User: The target is threonylcarbamoyl-AMP synthase from Riesia pediculicola.

Target sequence: MKNSELLKIIWALKNGEIIAYPAESVFSLGCDPDNDKTIQKLLTLKNRSWEKGFILVSDNYDKLTKYIDDKKLTKFQKRIISFHDTFFPRTWVVPAKKCVSKLITGQFKSIAIRISRFEYIKNICLNYGKPIISTSANISNDAPCRTKNEVAKKFNQCVRTMNGKTLGNFQHSIVQDLLNGYLYRKR

Starting nanobody, numbered sequentially along the chain: EVQLVESGGGLVQPGGSLTLSCAASGSSFSNSLLAWYRQAPGKKRELVAGIEDTDEIDYMDSVKGRFTISRDNAKNSVYLQMNSLRAEDTAVYYCAAYVYDRRRRVLGPLYWGQGTLVTVSS

Computed backbone of the complex, before any changes:
Amino acid sequence: MKNSELLKIIWALKNGEIIAYPAESVFSLGCDPDNDKTIQKLLTLKNRSWEKGFILVSDNYDKLTKYIDDKKLTKFQKRIISFHDTFFPRTWVVPAKKCVSKLITGQFKSIAIRISRFEYIKNICLNYGKPIISTSANISNDAPCRTKNEVAKKFNQCVRTMNGKTLGNFQHSIVQDLLNGYLYRKR
Amino acid sequence: EVQLVESGGGLVQPGGSLTLSCAASGSSFSNSLLAWYRQAPGKKRELVAGIEDTDEIDYMDSVKGRFTISRDNAKNSVYLQMNSLRAEDTAVYYCAAYVYDRRRRVLGPLYWGQGTLVTVSS
Repeated sequence: MKNSELLKIIWALKNGEIIAYPAESVFSLGCDPDNDKTIQKLLTLKNRSWEKGFILVSDNYDKLTKYIDDKKLTKFQKRIISFHDTFFPRTWVVPAKKCVSKLITGQFKSIAIRISRFEYIKNICLNYGKPIISTSANISNDAPCRTKNEVAKKFNQCVRTMNGKTLGNFQHSIVQDLLNGYLYRKR
Repeated sequence: EVQLVESGGGLVQPGGSLTLSCAASGSSFSNSLLAWYRQAPGKKRELVAGIEDTDEIDYMDSVKGRFTISRDNAKNSVYLQMNSLRAEDTAVYYCAAYVYDRRRRVLGPLYWGQGTLVTVSS
């Protein structure tokens, strides 16, 4: 990916814009997790209840420590969080720090997190220095966008879309509680 | 599909000992992160101990020095030796496995056994 294109995405995040970027299976929408105004715009754009919360995606665990209640996790649990695979994305539900916006945690005391090494997500997080919001690029329960062209048709000028391609025929991320093992979403 | 079967639970007096065992079928433990969880009555399930494929081990604070996790890849088994048992250790104990293939690709969710009951009471 060209540096100039990545810089436009980083500037969009800094300026409170919603971005669209390729994730492993589908395109995702994202924004700065510390900008409640942009998170609210994202909720409105998706016609999504604040009560559902959002996933934070990061390239590494350390960027997530500002949002998770790290003291409640053992070394073994942190190893599980960091054990990831581009083909089989994992979302872990873990305790959230009390200071995290309810627009991210939703109605829960927990936060959904994912570590990804996918090149687009990795490059965004490395250059922005923070995790980003991740949600499928759809409105309500519609099928999510799989290409840049589909994003442009669905969202037009509402999002800044990153060039790139998903890995194709993956299943959705498994969503599971790390502490008690409850399976919120199967593949 | 991975199946996990725990055994070794029972009734024990405070200060006593038990050994829990968990055997797997449908996959090899040599490519797995393994753990014991427990769920006390009216409580949420919690991690007790974990053992990595590199044999690195981690314990929850309240069981350190009293519990020992170990694995035997040849027998496709993981064990929890519980010593100096206390009433607060009373729970259903669950074996859990995070399984991957030779290329370290994770193949499913964190798998769970059915549980084995440990009761610590005089």

The structures and binding effects here are a prediction model's estimates, presumably reasonable but never measured.

What does L34I do in the binder's CDR1?

Advisor: It ranks worse than the start. Binder L34 only grazes target F76, and I34 has no steady contact. The pose shifts, and binder A35 and L47 lose their packing against F76, although binder E56 now reaches target F76 and R79. The cost probably comes indirectly, through that shift.

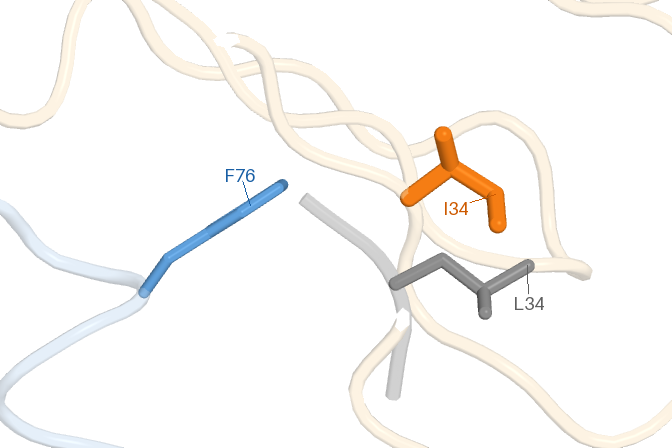
L34I beside target F76, with the old side chain in gray, the new one in orange and the target in blue. Dashes in these pictures mark polar contacts in a single prediction; the description keeps to bonds found in a majority of the models.

User: What about S28T+G108R?

Advisor: Predicted affinity is about level, so the starting design stays. In CDR1, neither S28 nor T28 has a steady target contact. In CDR3, G108 hydrogen-bonds through its backbone to target R90, which R108 merely brushes. Other changes may balance out: binder Y98, for example, gains a hydrogen bond to target Q176 but leaves target F83.

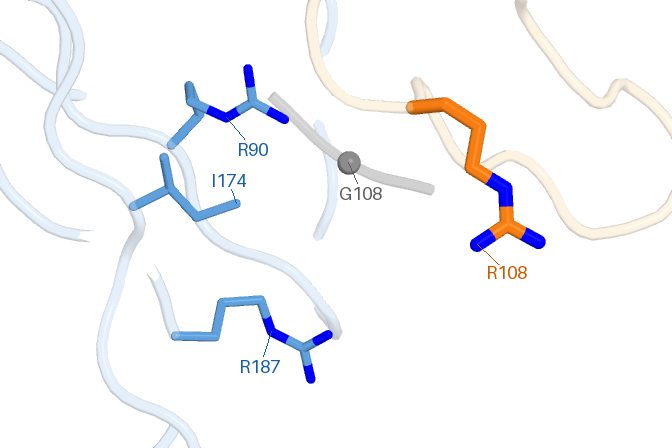
G108R with target R90, I174 and R187.

User: And P109L, in CDR3?

Advisor: That is a predicted loss. Proline and leucine both lie against target I174 and L183, but contacts elsewhere rearrange, and binder D58 loses its hydrogen bond to the backbone of target K75. Proline restricts the backbone, so it may help hold the loop's shape.

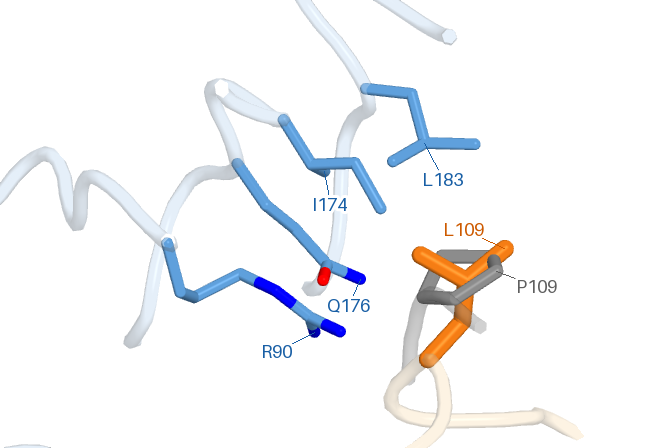
P109L with target R90, I174, Q176 and L183.

User: How does L33I+V106R fare?

Advisor: It comes out ahead in the prediction and becomes the best design so far. In CDR1, I33 keeps leucine's contacts with target F76 and I80 and adds F83, covering more of this hydrophobic patch. In CDR3, V106 lies against target F83 and R90, with a backbone hydrogen bond to R90, whereas R106 forms a salt bridge with target D85. Binder L107 also picks up F83. Better packing and charge pairing could both help, but neither substitution is tested alone.

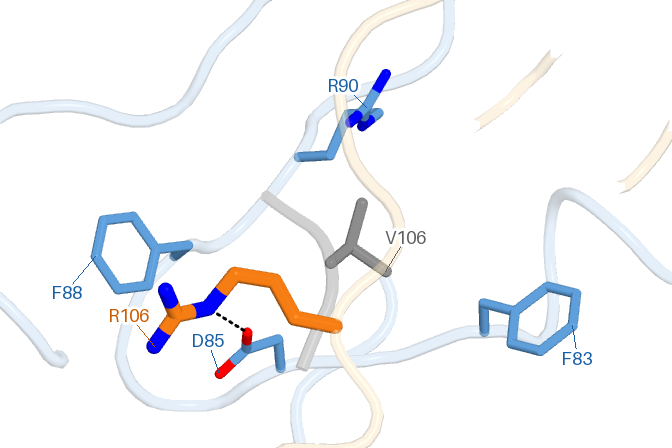
V106R with target F83, D85, F88 and R90.

User: On that background, what does E56S do?

Advisor: Predicted affinity decreases. Neither glutamate nor serine at this CDR2 position holds a steady target contact here, so direct contacts don't explain it. Farther away, binder I33 loses target F83, and binder R45 loses a hydrogen bond to the backbone of target N180.

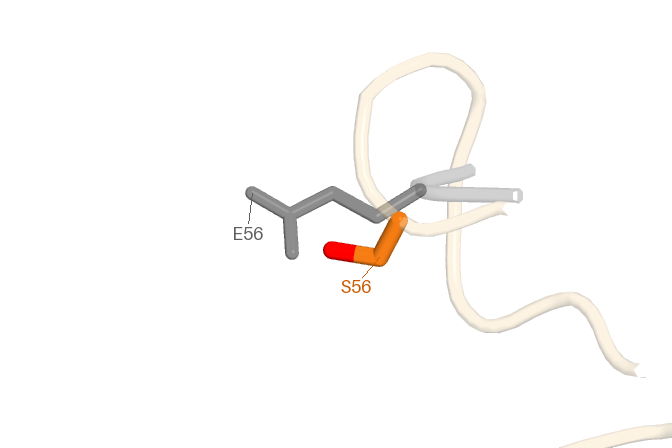
E56S, with no target residue near enough to draw.

User: What happens with D58E+R104N?

Advisor: The predicted loss is large. Beforehand, D58 in CDR2 rests against target K75 and F76 and hydrogen-bonds to their backbone, while R104 in CDR3 has no steady contact. The variant cannot be placed reliably on the target, so its contacts are unknown. Glutamate's extra length might spoil the hydrogen-bond geometry, but R104N could contribute too.

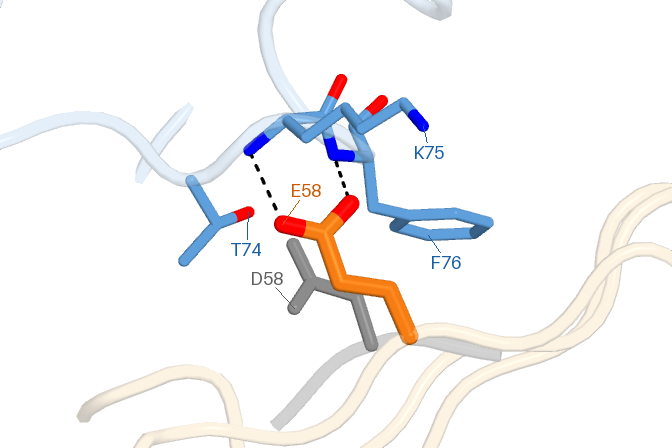
D58E with target T74, K75 and F76.

User: And Y100F, in CDR3?

Advisor: It is predicted to bind more weakly. The substitution removes only a hydroxyl, and both rings sit against target F83. Elsewhere, binder L47 loses target T74 while binder E56 gains a salt bridge to target K75. These changes offer no clear explanation.

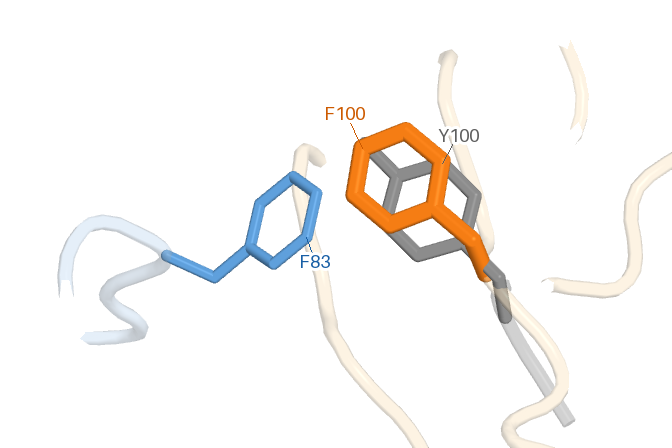
Y100F with target F83.

User: What about D55G, in CDR2?

Advisor: This is a predicted gain, carried forward with L33I+V106R. Neither aspartate nor glycine makes a steady target contact, so the cause is not visible at the interface. Glycine might ease a turn in the loop, or removing a negative charge might help.

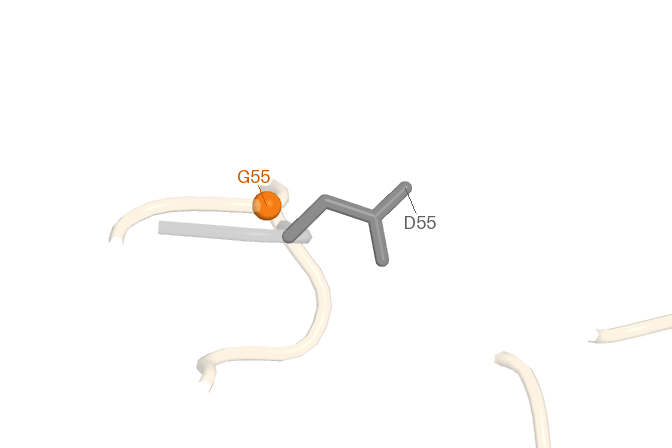
D55G, with no target residue within drawing range.

User: How does Y100V compare?

Advisor: Predicted affinity increases, and V100 joins the best design so far. Valine keeps tyrosine's contact with target F83. Nearby, binder R105 gains a backbone-to-backbone hydrogen bond with target H84, and binder L107 gains packing against target I80 and R90. Since phenylalanine ranks worse than tyrosine, albeit before D55G, losing the hydroxyl is an unlikely reason. The smaller, branched side chain may let CDR3 settle closer.

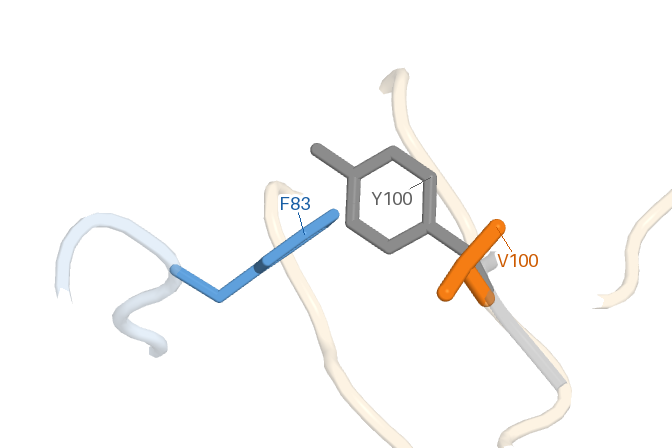
Y100V with target F83.

User: What does R105L+R106T do?

Advisor: The prediction is essentially unchanged, and the pair is not kept. Binder L105 loses arginine's hydrogen bond to the backbone of target S82 but keeps the packing and backbone bond with target H84. Binder T106 still touches target D85, without the salt bridge or the contact with target F88. That salt bridge therefore seems dispensable here.

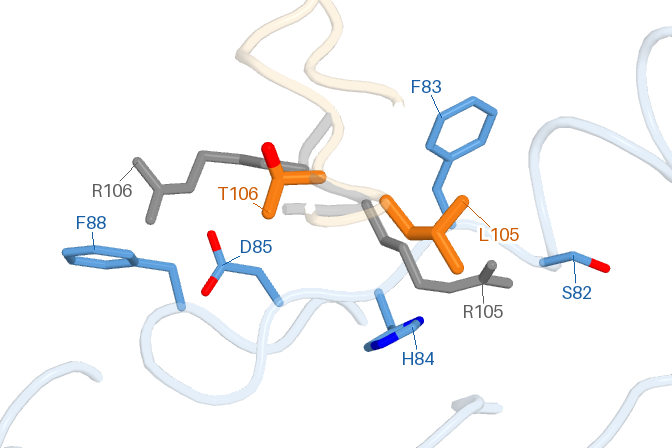
R105L+R106T with target S82, F83, H84, D85 and F88.

User: And R102P, also in CDR3?

Advisor: It comes out behind in the prediction. Binder R102 only skims target F83, and P102 has no steady contact. Binder R104 gains contact with F83, while framework Y37 loses target N180. Little direct contact is at stake, so proline may be constraining the loop unfavorably.

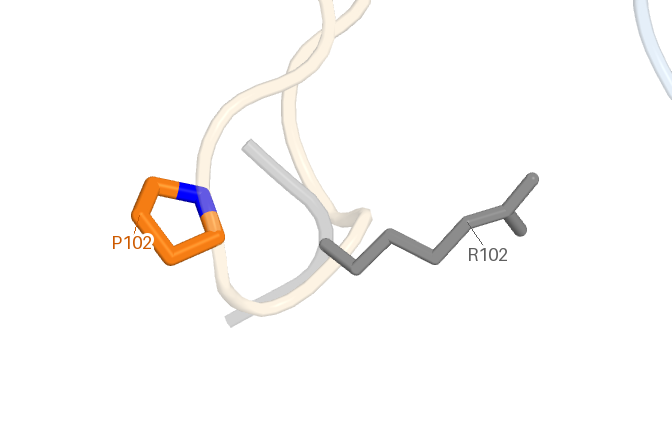
R102P, with the old binder laid onto the new pose and no target residue close enough to draw.

User: How about I51V+R106Y?

Advisor: This variant ranks far worse. In CDR2, I51 and V51 both just graze target F76. Binder Y106 gives up the salt bridge to target D85, lies against target F83, D85, R90 and W92, and hydrogen-bonds to the backbone of target I80. Meanwhile, binder I33 loses I80, and binder R105 loses its backbone bond with target H84. As threonine is tolerated at 106, displacement by the bulky ring seems a likelier cause than the missing charge, though I51V cannot be excluded.

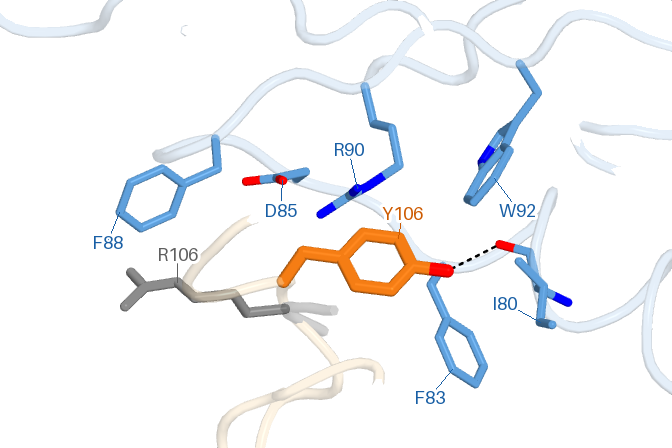
R106Y with target I80, F83, D85, F88, R90 and W92.

User: What does G108R do by itself now?

Advisor: Predicted affinity decreases sharply. Binder R108 forms a salt bridge with target D85 and touches target F88, but glycine's backbone hydrogen bond to target R90 disappears. Binder I33, E52 and D58 also lose packing against target I80, R79 and K75, respectively. S28T+G108R is neutral on the starting design despite losing the same hydrogen bond, so context seems to matter. Perhaps the remodelled CDR3, with R106 already beside D85, cannot fit this arginine without disturbing the other loops.

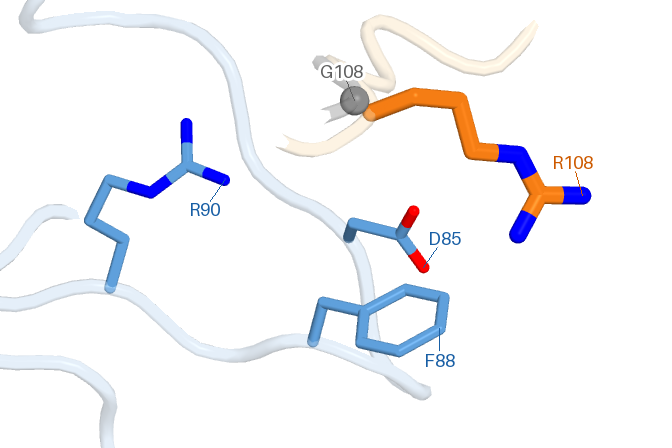
G108R with target D85, F88 and R90.

User: And R105K+R106T?

Advisor: It roughly ties with the best design so far in the prediction and is not adopted. Binder K105 retains only the backbone bond with target H84. Binder T106 just brushes target F83, H84 and D85, with no salt bridge. Again, the backbone at 105 appears to matter more than either arginine side chain.

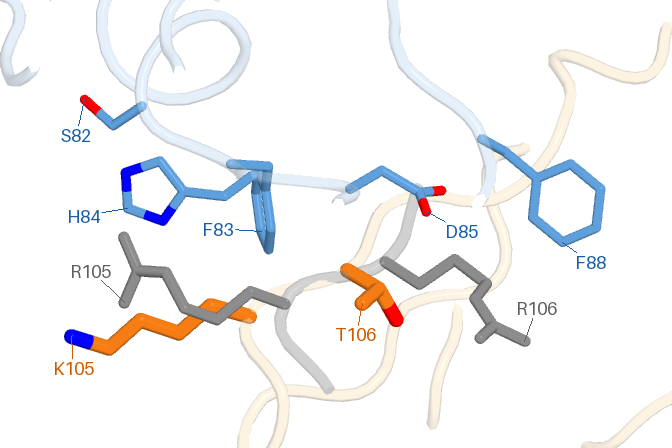
R105K+R106T with target S82, F83, H84, D85 and F88.

User: What about D58S?

Advisor: It is predicted to bind more weakly. Binder S58 still touches target F76, but loses aspartate's packing against target K75 and its hydrogen bonds to the backbone of both. Those residues begin a helix, where exposed backbone NH groups generally suit a carboxylate. Serine is probably too short, and it lacks the charge.

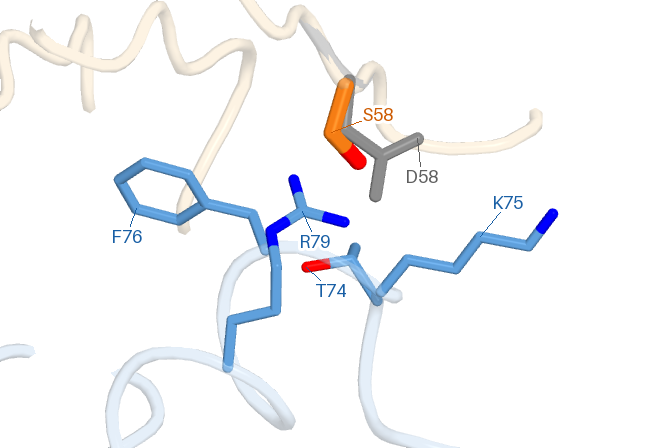
D58S with target T74, K75, F76 and R79.

User: Which design is best overall, and what does this target want from a binder?

Advisor: The best carries L33I+D55G+Y100V+V106R. It ranks far better than the start, and its interface is predicted with confidence.

Final sequence: EVQLVESGGGLVQPGGSLTLSCAASGSSFSNSILAWYRQAPGKKRELVAGIEDTGEIDYMDSVKGRFTISRDNAKNSVYLQMNSLRAEDTAVYYCAAYVVDRRRRRLGPLYWGQGTLVTVSS

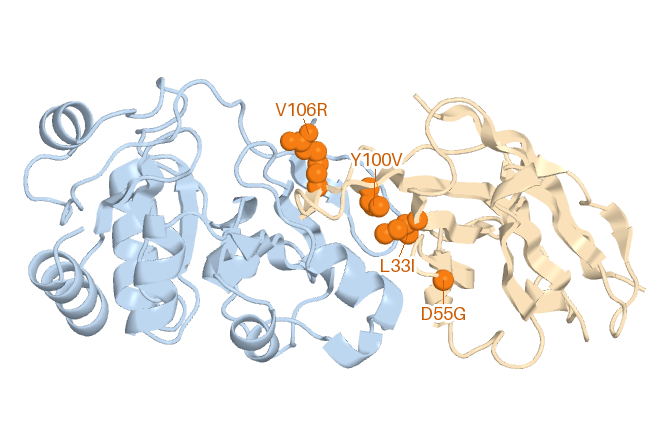
The whole final complex, with the target in pale blue, the binder in pale orange and side chains that differ from the start as orange spheres.

The predictions favor hydrophobic cover for target F76, I80, F83 and W92, supplied by binder I33, A35, L47, Y98, V100 and L107. At binder position 100, compact valine is preferred to an aromatic ring. Beside this patch, they favor aspartate at binder 58 to bond with the backbone of target K75 and F76. Binder E52 pairs with target R79, and framework Y37, R45 and W112 meet target N180 and G181, though no variant tests those positions.

In CDR3, the favored arrangement keeps backbone hydrogen bonds from binder 105 to target H84 and from binder 107 and 108 to target R90. Binder 105 accepts leucine or lysine when paired with threonine at 106, and glycine is preferred at 55 and, in the final loop, at 108.

The predictions argue against serine at binder 58, replacing binder P109 with leucine, and the pairs D58E+R104N and I51V+R106Y. They also disfavor L34I, E56S and R102P, at positions that hardly meet the target. Overall, they favor preserving the fit of the loops over adding a large side chain whose new contacts displace existing ones.